Researcher: The binder covers a patch of strands and loops on a translation elongation factor-like protein from Candidatus Berkelbacteria.

The target sequence is MLDFMVYNNIEEIIKKGDKMVEGKNEGVFIGEITHFFPHVSAAVVKVESPIKIGDQIKIVAANGDQFEQEISSIQIDKKEIEEASVGDEIGLKVDQKVHQGMKVYKI

The starting design, a 74-residue helical minibinder, is PSLLEVIEAAEEEVLASEEDSAIDRADEAIVAQIRRLVGDKGSKRYKRLIDIAIRYLTDIYVVAMRLWRARRAA

Predicted complex (target, then binder):
């Protein structure tokens, strides 16, 4: 009986995980990367949904490559901001190399 | 030259040149100066200077794009 209960729990967990991934809901679309600074390792993003320091994001390339990171700082043209609003064009420190055209999602 | 002097020179070049390559040169030049000032890339000092560079580079990029867009619209 124990094996039966364990088997059912594992299958349920797998189904939940698959549904979340296959739902193609990568989270809330934040914006597209418009520029990458390879030497400082930062990206410029025009914000289409609000974000704040501490948010978890996923950066996705057209070829399917992707990674997740946390927002640790947001730089805007006049000052450092804790939150970015729709329409802001911000500098975002990135953990890995990126390129123009990659999509950024809040997860 | 100081880091600020390097940043100011880079900004002037970017705004005057109207070339995307000037933005890449600014990124490279500023980081090169930070590396000369602070040899240890893992140090808190290095990381703090990089954060400052990101702020200035982002501002330079945004201002440059606005100016270039405005000139093309005129």

How do they meet?

Modeller: The binder's second helix lies against target H35, F37, H39 and V40. Its third helix shares much of that patch and extends across target V44, Q75, E89, I90, G91 and K93. All structures and effects on binding here are computational judgments from predicted interfaces, not measurements.

Researcher: The first mutant is D27E+V31W+R55Y+R66E. Binder D27 hydrogen-bonds to the backbone of target H39 and V40, V31 rests on both, R55 hydrogen-bonds to target Q75, and R66 has no steady partner. How does it fare?

Modeller: It scores far below the start, with no reliable placement on the target. Tryptophan may crowd the H39 loop, but the mutations cannot be separated.

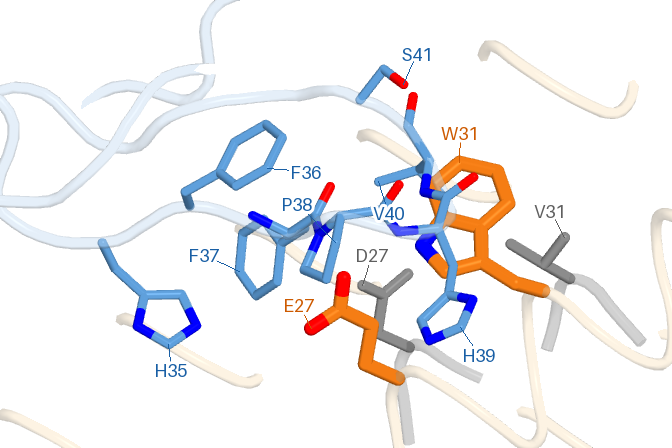
D27E and V31W overlaid on the earlier pose near target H39 and V40, with old side chains gray, new ones orange and target residues blue. Here and below, any dashes link polar atoms that lie close in one sampled model; the discussion ignores those that don't recur across predictions.

Researcher: What about D27Y+D59V? Besides its hydrogen bonds, D27 lies against target F37 and H39, while D59 grazes target D77 and K78.

Modeller: This also scores far below the start, and its pose is uncertain. Backbone NH groups are good partners for a carboxylate, which tyrosine probably cannot replace here.

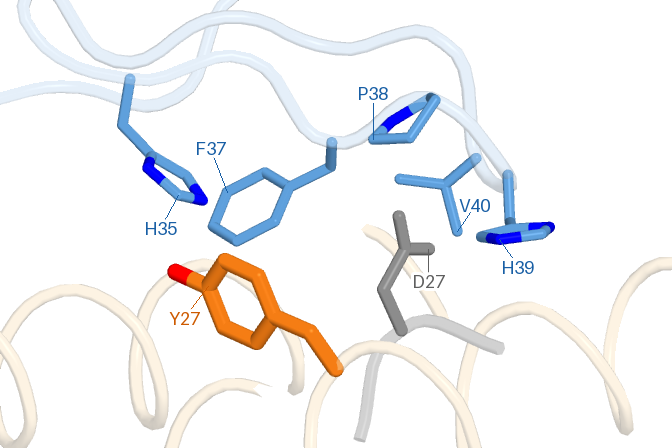
D27Y overlaid on the earlier pose beside target F37, H39 and V40.

Researcher: R55Y+Y61V changes the Q75 partner and the ring that sits on target H35, F37 and V44.

Modeller: The mutant scores far below the start, without a dependable pose. Valine likely leaves that largely hydrophobic patch uncovered, though R55Y may contribute.

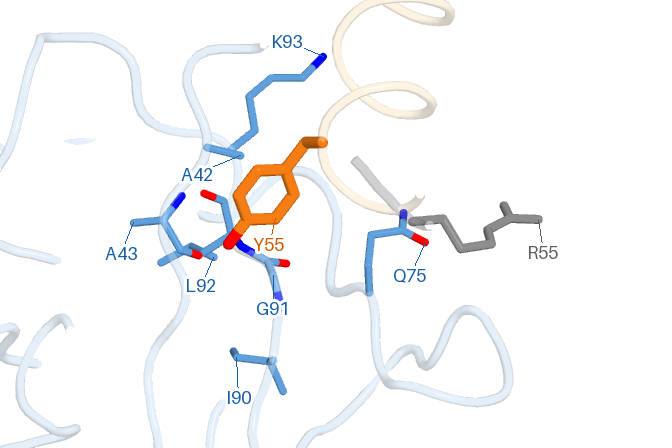
R55Y overlaid on the earlier pose near target Q75 and K93.

Researcher: And E28D+A53S+T58A+D59F? E28 touches target H39, A53 brushes V40, T58 rests on I90 and G91, and D59 skims D77 and K78.

Modeller: That scores below the start. D28 and S53 keep similar contacts and F59 settles against target D77 and K78, but A58 hardly reaches the strands. Lost packing there is a plausible cost.

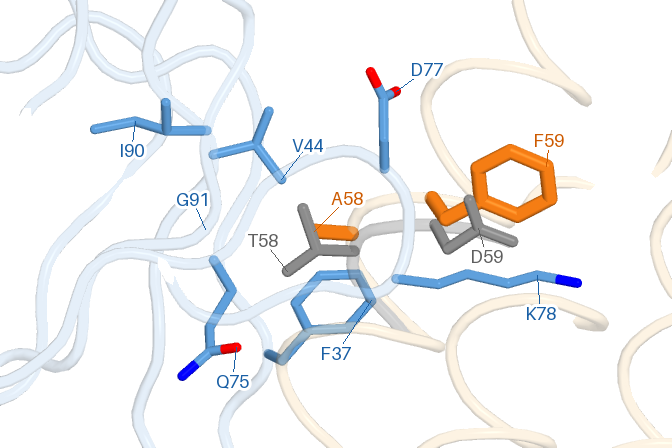
T58A and D59F with target D77, K78, I90 and G91.

Researcher: Next is E28P+I50L+I54M+T58E. E28 meets target H39, I50 meets V40, I54 nestles among V40, A42, Q75 and K93, and T58 covers I90 and G91.

Modeller: It scores far below the start and finds no convincing position. Proline can disrupt a helix, and glutamate may bury a charge against the strands.

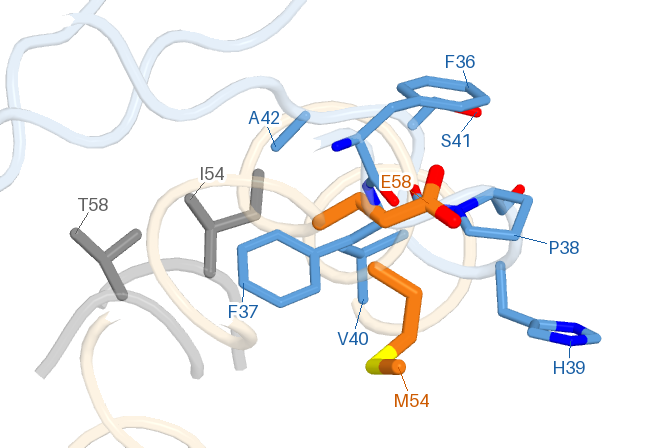
I54M and T58E overlaid on the earlier pose near target F37, V40 and A42.

Researcher: D27M+V31G+I50F+R55Y alters three residues on the target's H39 and V40 loop, plus the Q75 partner. What happens?

Modeller: The pose becomes unreliable, and it scores far below the start. Methionine lacks the carboxylate and glycine removes packing, so the loop probably loses its hold.

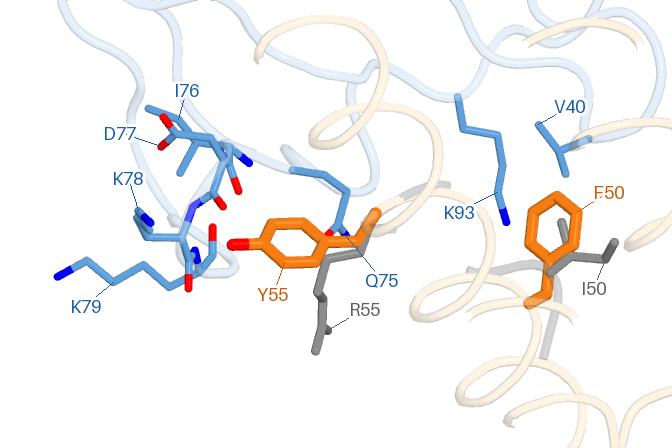
R55Y and I50F overlaid on the earlier pose near target V40, Q75 and K78.

Researcher: How about V31T+D51N+R55W+Y61A? V31 touches target H39 and V40, D51 grazes Q75 and K93, R55 bonds to Q75, and Y61 covers H35, F37 and V44.

Modeller: Again it scores far below the start, with no trustworthy pose. Stripping the Y61 ring is a suspect, although, as before, position 55 turns aromatic alongside it.

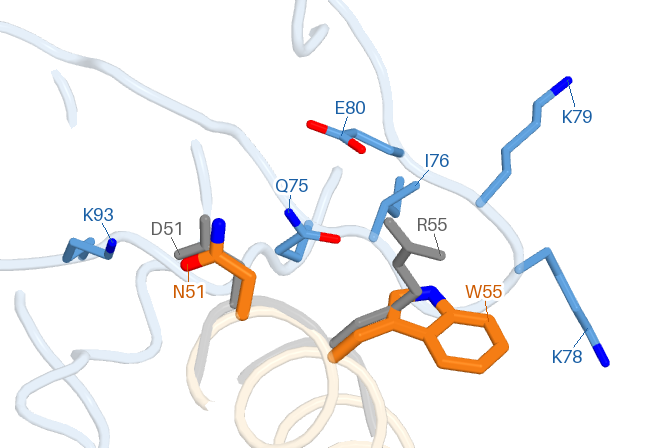
R55W and D51N overlaid on the earlier pose near target Q75, E80 and K93.

Researcher: In I50A+D51P+A53Y+D59N, I50 sits on target V40, while the others only brush the target, D51 at Q75 and K93, A53 at V40, and D59 at D77 and K78.

Modeller: This one scores far below the start, and no clear pose emerges. Proline may distort the third helix, and tyrosine may not fit where alanine did.

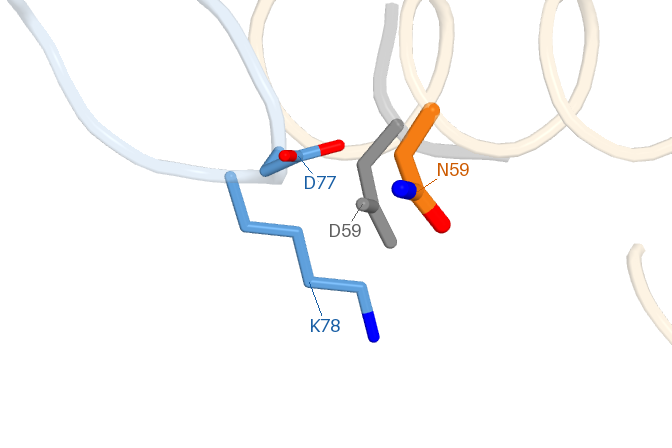
D59N beside target D77 and K78.

Researcher: Then comes D20E+T58V. D20 has no stable contact, and T58 lies on target I90 and G91.

Modeller: It scores far above the start and becomes the running best, carrying both mutations forward. V58 keeps those contacts, E20 has no steady partner, and binder D27 adds a hydrogen bond to target H39. Valine swaps threonine's hydroxyl for a methyl, which probably suits this nonpolar spot, though neither mutation appears alone.

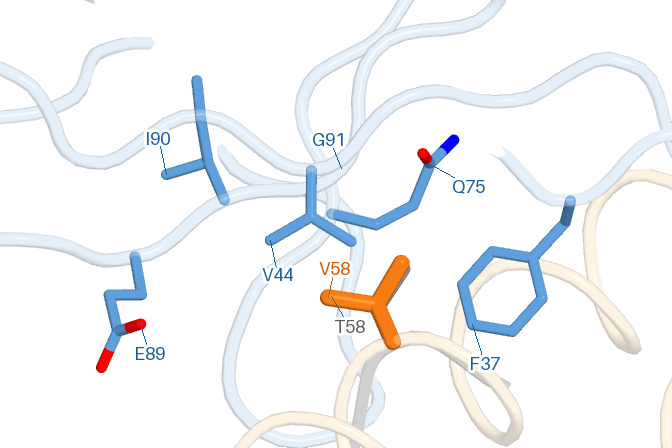
T58V with target V44, I90 and G91.

Researcher: On that background, what does D27E+V38A+R55I+D59Y do? D27 holds the H39 loop, and V38 has no regular contact. R55 now lies along target Q75, K78 and K79 and forms a salt bridge with E80. D59 pairs with K78 but sits near the like-charged D77.

Modeller: The mutant scores above the running best and replaces it, with all four mutations kept. E27 retains the backbone hydrogen bonds, I55 rests on target Q75, K78 and E80, and Y59 on D77 and K78. Relieving the repulsion with D77 may help offset the lost salt bridges. D27E also appeared in the first mutant, so a poor combination need not condemn each member.

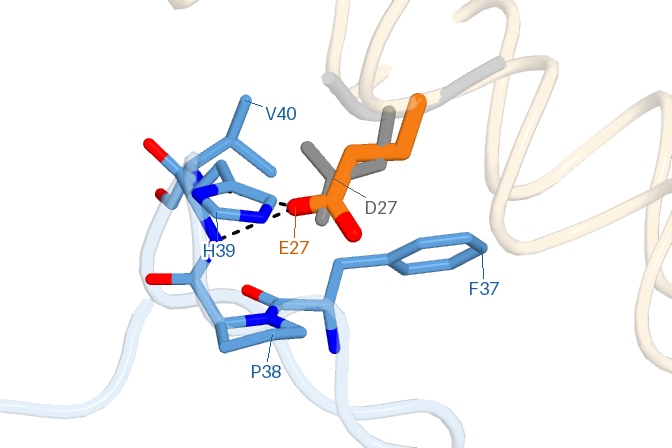
D27E with target F37, H39 and V40.

Researcher: Now E27D+I55M+L57P+Y59F. E27, I55 and Y59 sit as just described, and L57 lies on target F37 and V40.

Modeller: It scores far below the running best. The new residues keep most contacts, but binder I50 leaves target V40, and Y61 loses a hydrogen bond to the backbone of target T34. Proline in mid-helix is the likeliest cause.

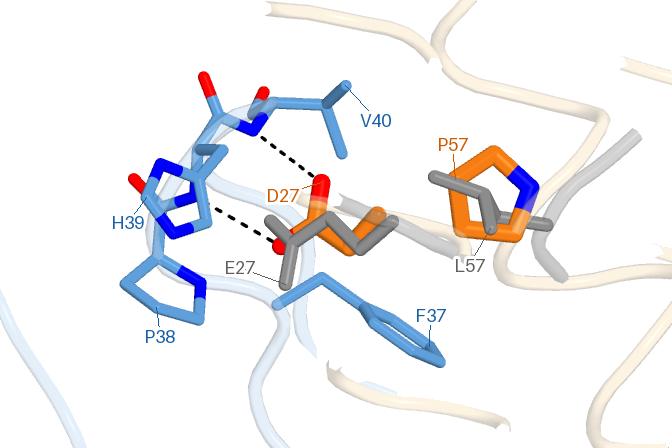
E27D and L57P with target F37, H39 and V40.

Researcher: What of L4M+L15F+E18D+I52T? None of these residues touches the target steadily.

Modeller: That scores above the running best, and all four carry forward. They still make no steady contact, although binder Y61 gains packing on target F37. Their own contacts do not explain the gain; a subtle shift of the helices might.

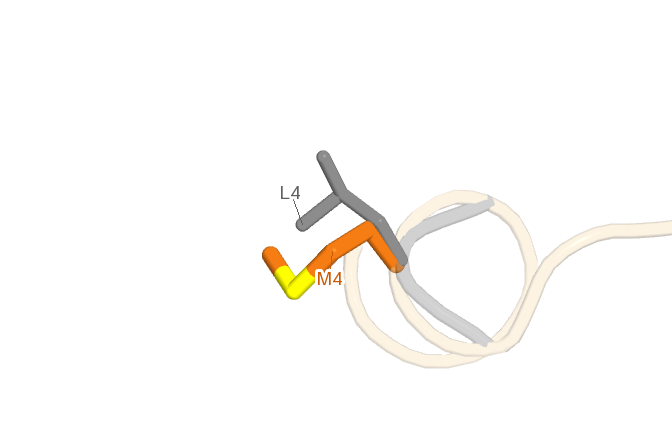
L4M, with no target residue close enough to draw.

Researcher: In I23V+Y59I, I23 currently touches target F37 and Y59 touches K78.

Modeller: The pair scores far below the running best. V23 touches target H35 and F37 and I59 keeps K78, but binder I55 loses target E80 and Y61 loses F37. Smaller side chains may seat the helices less well, though these shifts hardly explain so large a drop.

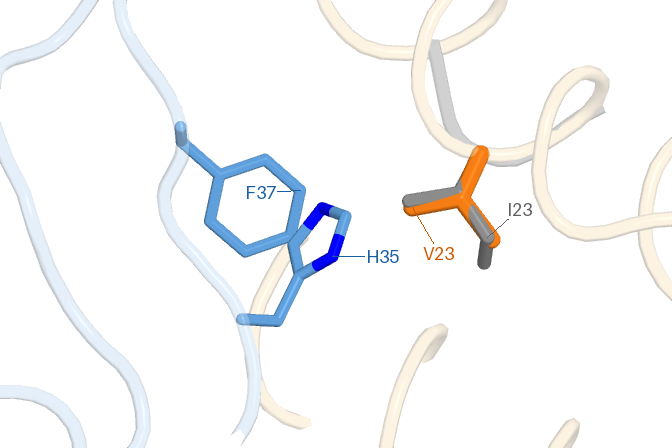
I23V with target H35 and F37.

Researcher: And I23T+A53L+I54T+L57N? I23 and L57 meet target F37, A53 and L57 border V40, and I54 sits among V40, A42, Q75 and K93.

Modeller: With no credible pose, it scores far below the running best. Three hydrophobic residues turn polar, probably weakening the center of the interface.

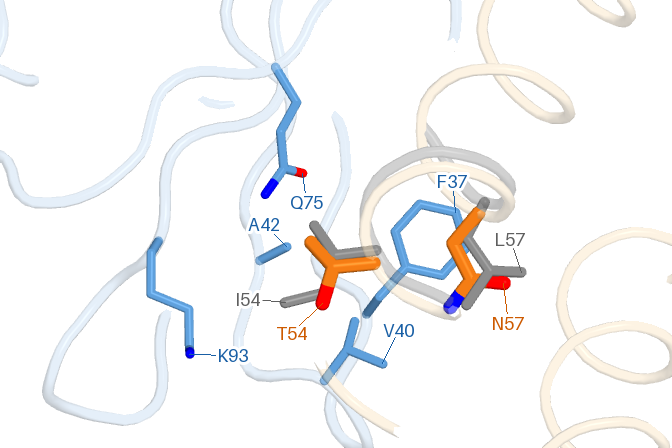
I54T and L57N with target F37, V40 and A42.

Researcher: E27V+Y59L changes the glutamate bonded to the backbone of target H39 and V40, and the tyrosine on K78.

Modeller: It scores far below the running best and cannot be placed reliably. Valine's side chain makes no hydrogen bonds, which fits the earlier results with tyrosine and methionine at 27, though Y59L may also matter.

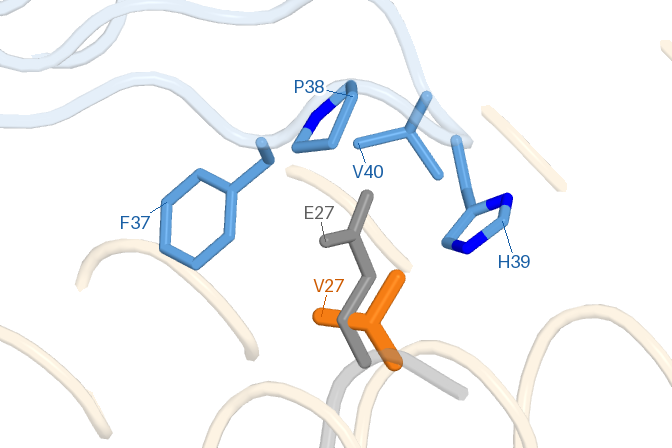
E27V with target F37, H39 and V40.

Researcher: What about E20D+A38V+V58T+Y59E? E20 and A38 lack steady partners, V58 rests on target G91, and Y59 on K78.

Modeller: This mutant scores far below the running best. T58 touches target V44, I90 and G91, and E59 keeps K78, while binder I55 loses target E80 and Y61 loses F37. Undoing D20E+T58V and restoring an acid near target D77 could both hurt. More neighbors at 58 need not mean better chemistry.

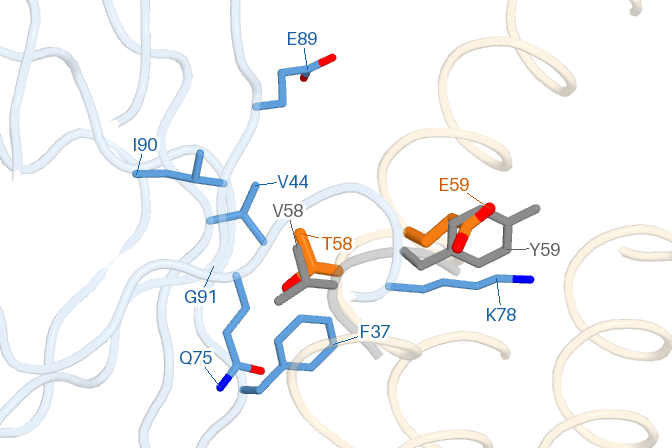
V58T and Y59E with target V44, K78, I90 and G91.

Researcher: Next, E27F+I54H+V58H+V62L. E27 holds the H39 loop, I54 lies between target V40 and K93, V58 meets G91, and V62 meets E89.

Modeller: The placement is doubtful, and it scores far below the running best. The carboxylate is gone, and polar histidine rings probably fit poorly where compact hydrophobic residues sat.

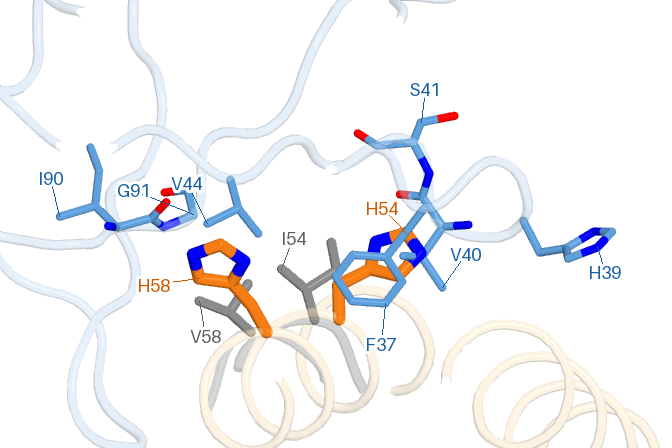
I54H and V58H overlaid on the earlier pose near target V40, V44 and G91.

Researcher: How does I23E+V31A fare, with I23 on target F37 and V31 on H39?

Modeller: It scores below the running best. E23 hydrogen-bonds to target H35 and still touches F37, and A31 stays on H39. The new bond apparently does not repay the reduced hydrophobic surface.

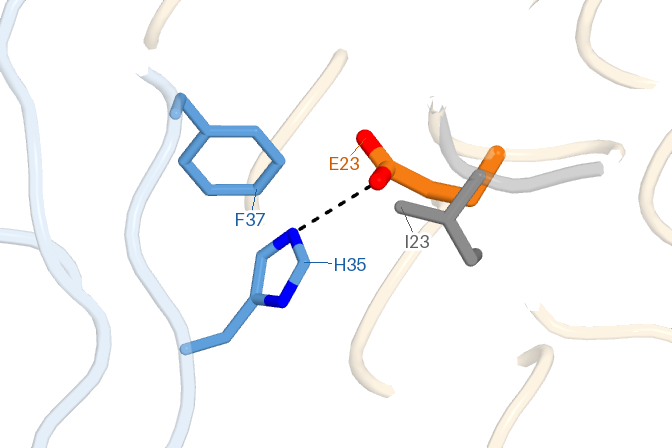
I23E with target H35 and F37.

Researcher: And A16E+I55A? A16 has no steady contact, while I55 touches target Q75, K78 and E80.

Modeller: It scores level with the running best, which stays in place. E16 has no steady partner, and A55 keeps target Q75 and K78 but loses E80. Binder Y61 also loses target F37, while V58 gains I90. Position 55 seems not to need bulk.

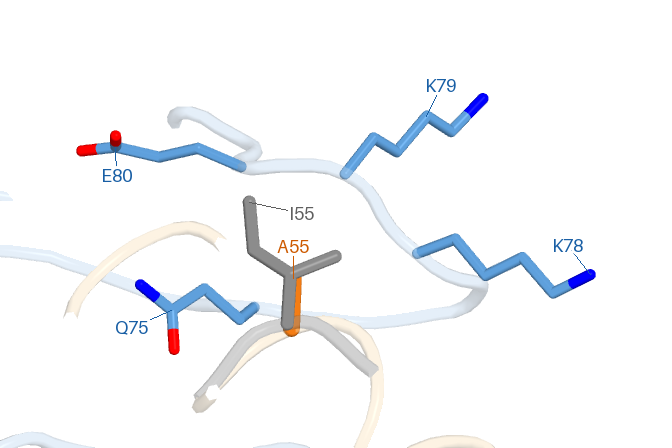
I55A with target Q75, K78 and E80.

Researcher: Which design is best overall?

Modeller: The one combining D20E+T58V, D27E+V38A+R55I+D59Y and L4M+L15F+E18D+I52T. It scores far above the start, with a confidently predicted interface.

Its sequence is PSLMEVIEAAEEEVFASDEESAIDRAEEAIVAQIRRLAGDKGSKRYKRLIDTAIIYLVYIYVVAMRLWRARRAA

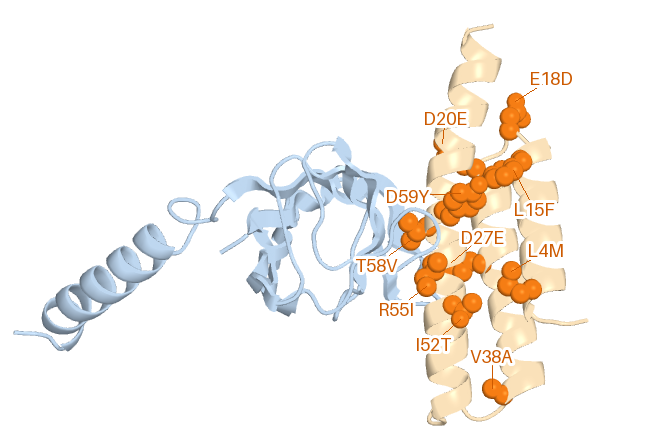
The final complex, with the target pale blue, the binder pale orange and side chains that differ from the start as orange spheres.

Researcher: What does this target want from a binder?

Modeller: The predictions favor a carboxylate at binder 27, facing the backbone of target H39 and V40. Around it they favor hydrophobic residues, with I23, V31, I50, I54 and L57 covering target F37, H39, V40 and A42. Valine at 58 suits the strand at target G91, and tyrosine at 61 covers H35, F37 and V44 while bonding to the T34 backbone.

At the rim, they favor tyrosine at 59 against target K78 and accept isoleucine or alanine at 55. Binder D51 and R66 form modelled salt bridges with target K93 and E89, though their value is unproven.

The predictions disfavor losing the acid at 27, shrinking Y61, making the hydrophobic center polar, placing aromatics at 55, and putting proline within the helices. Every mutant combines several mutations, so each preference remains an inference.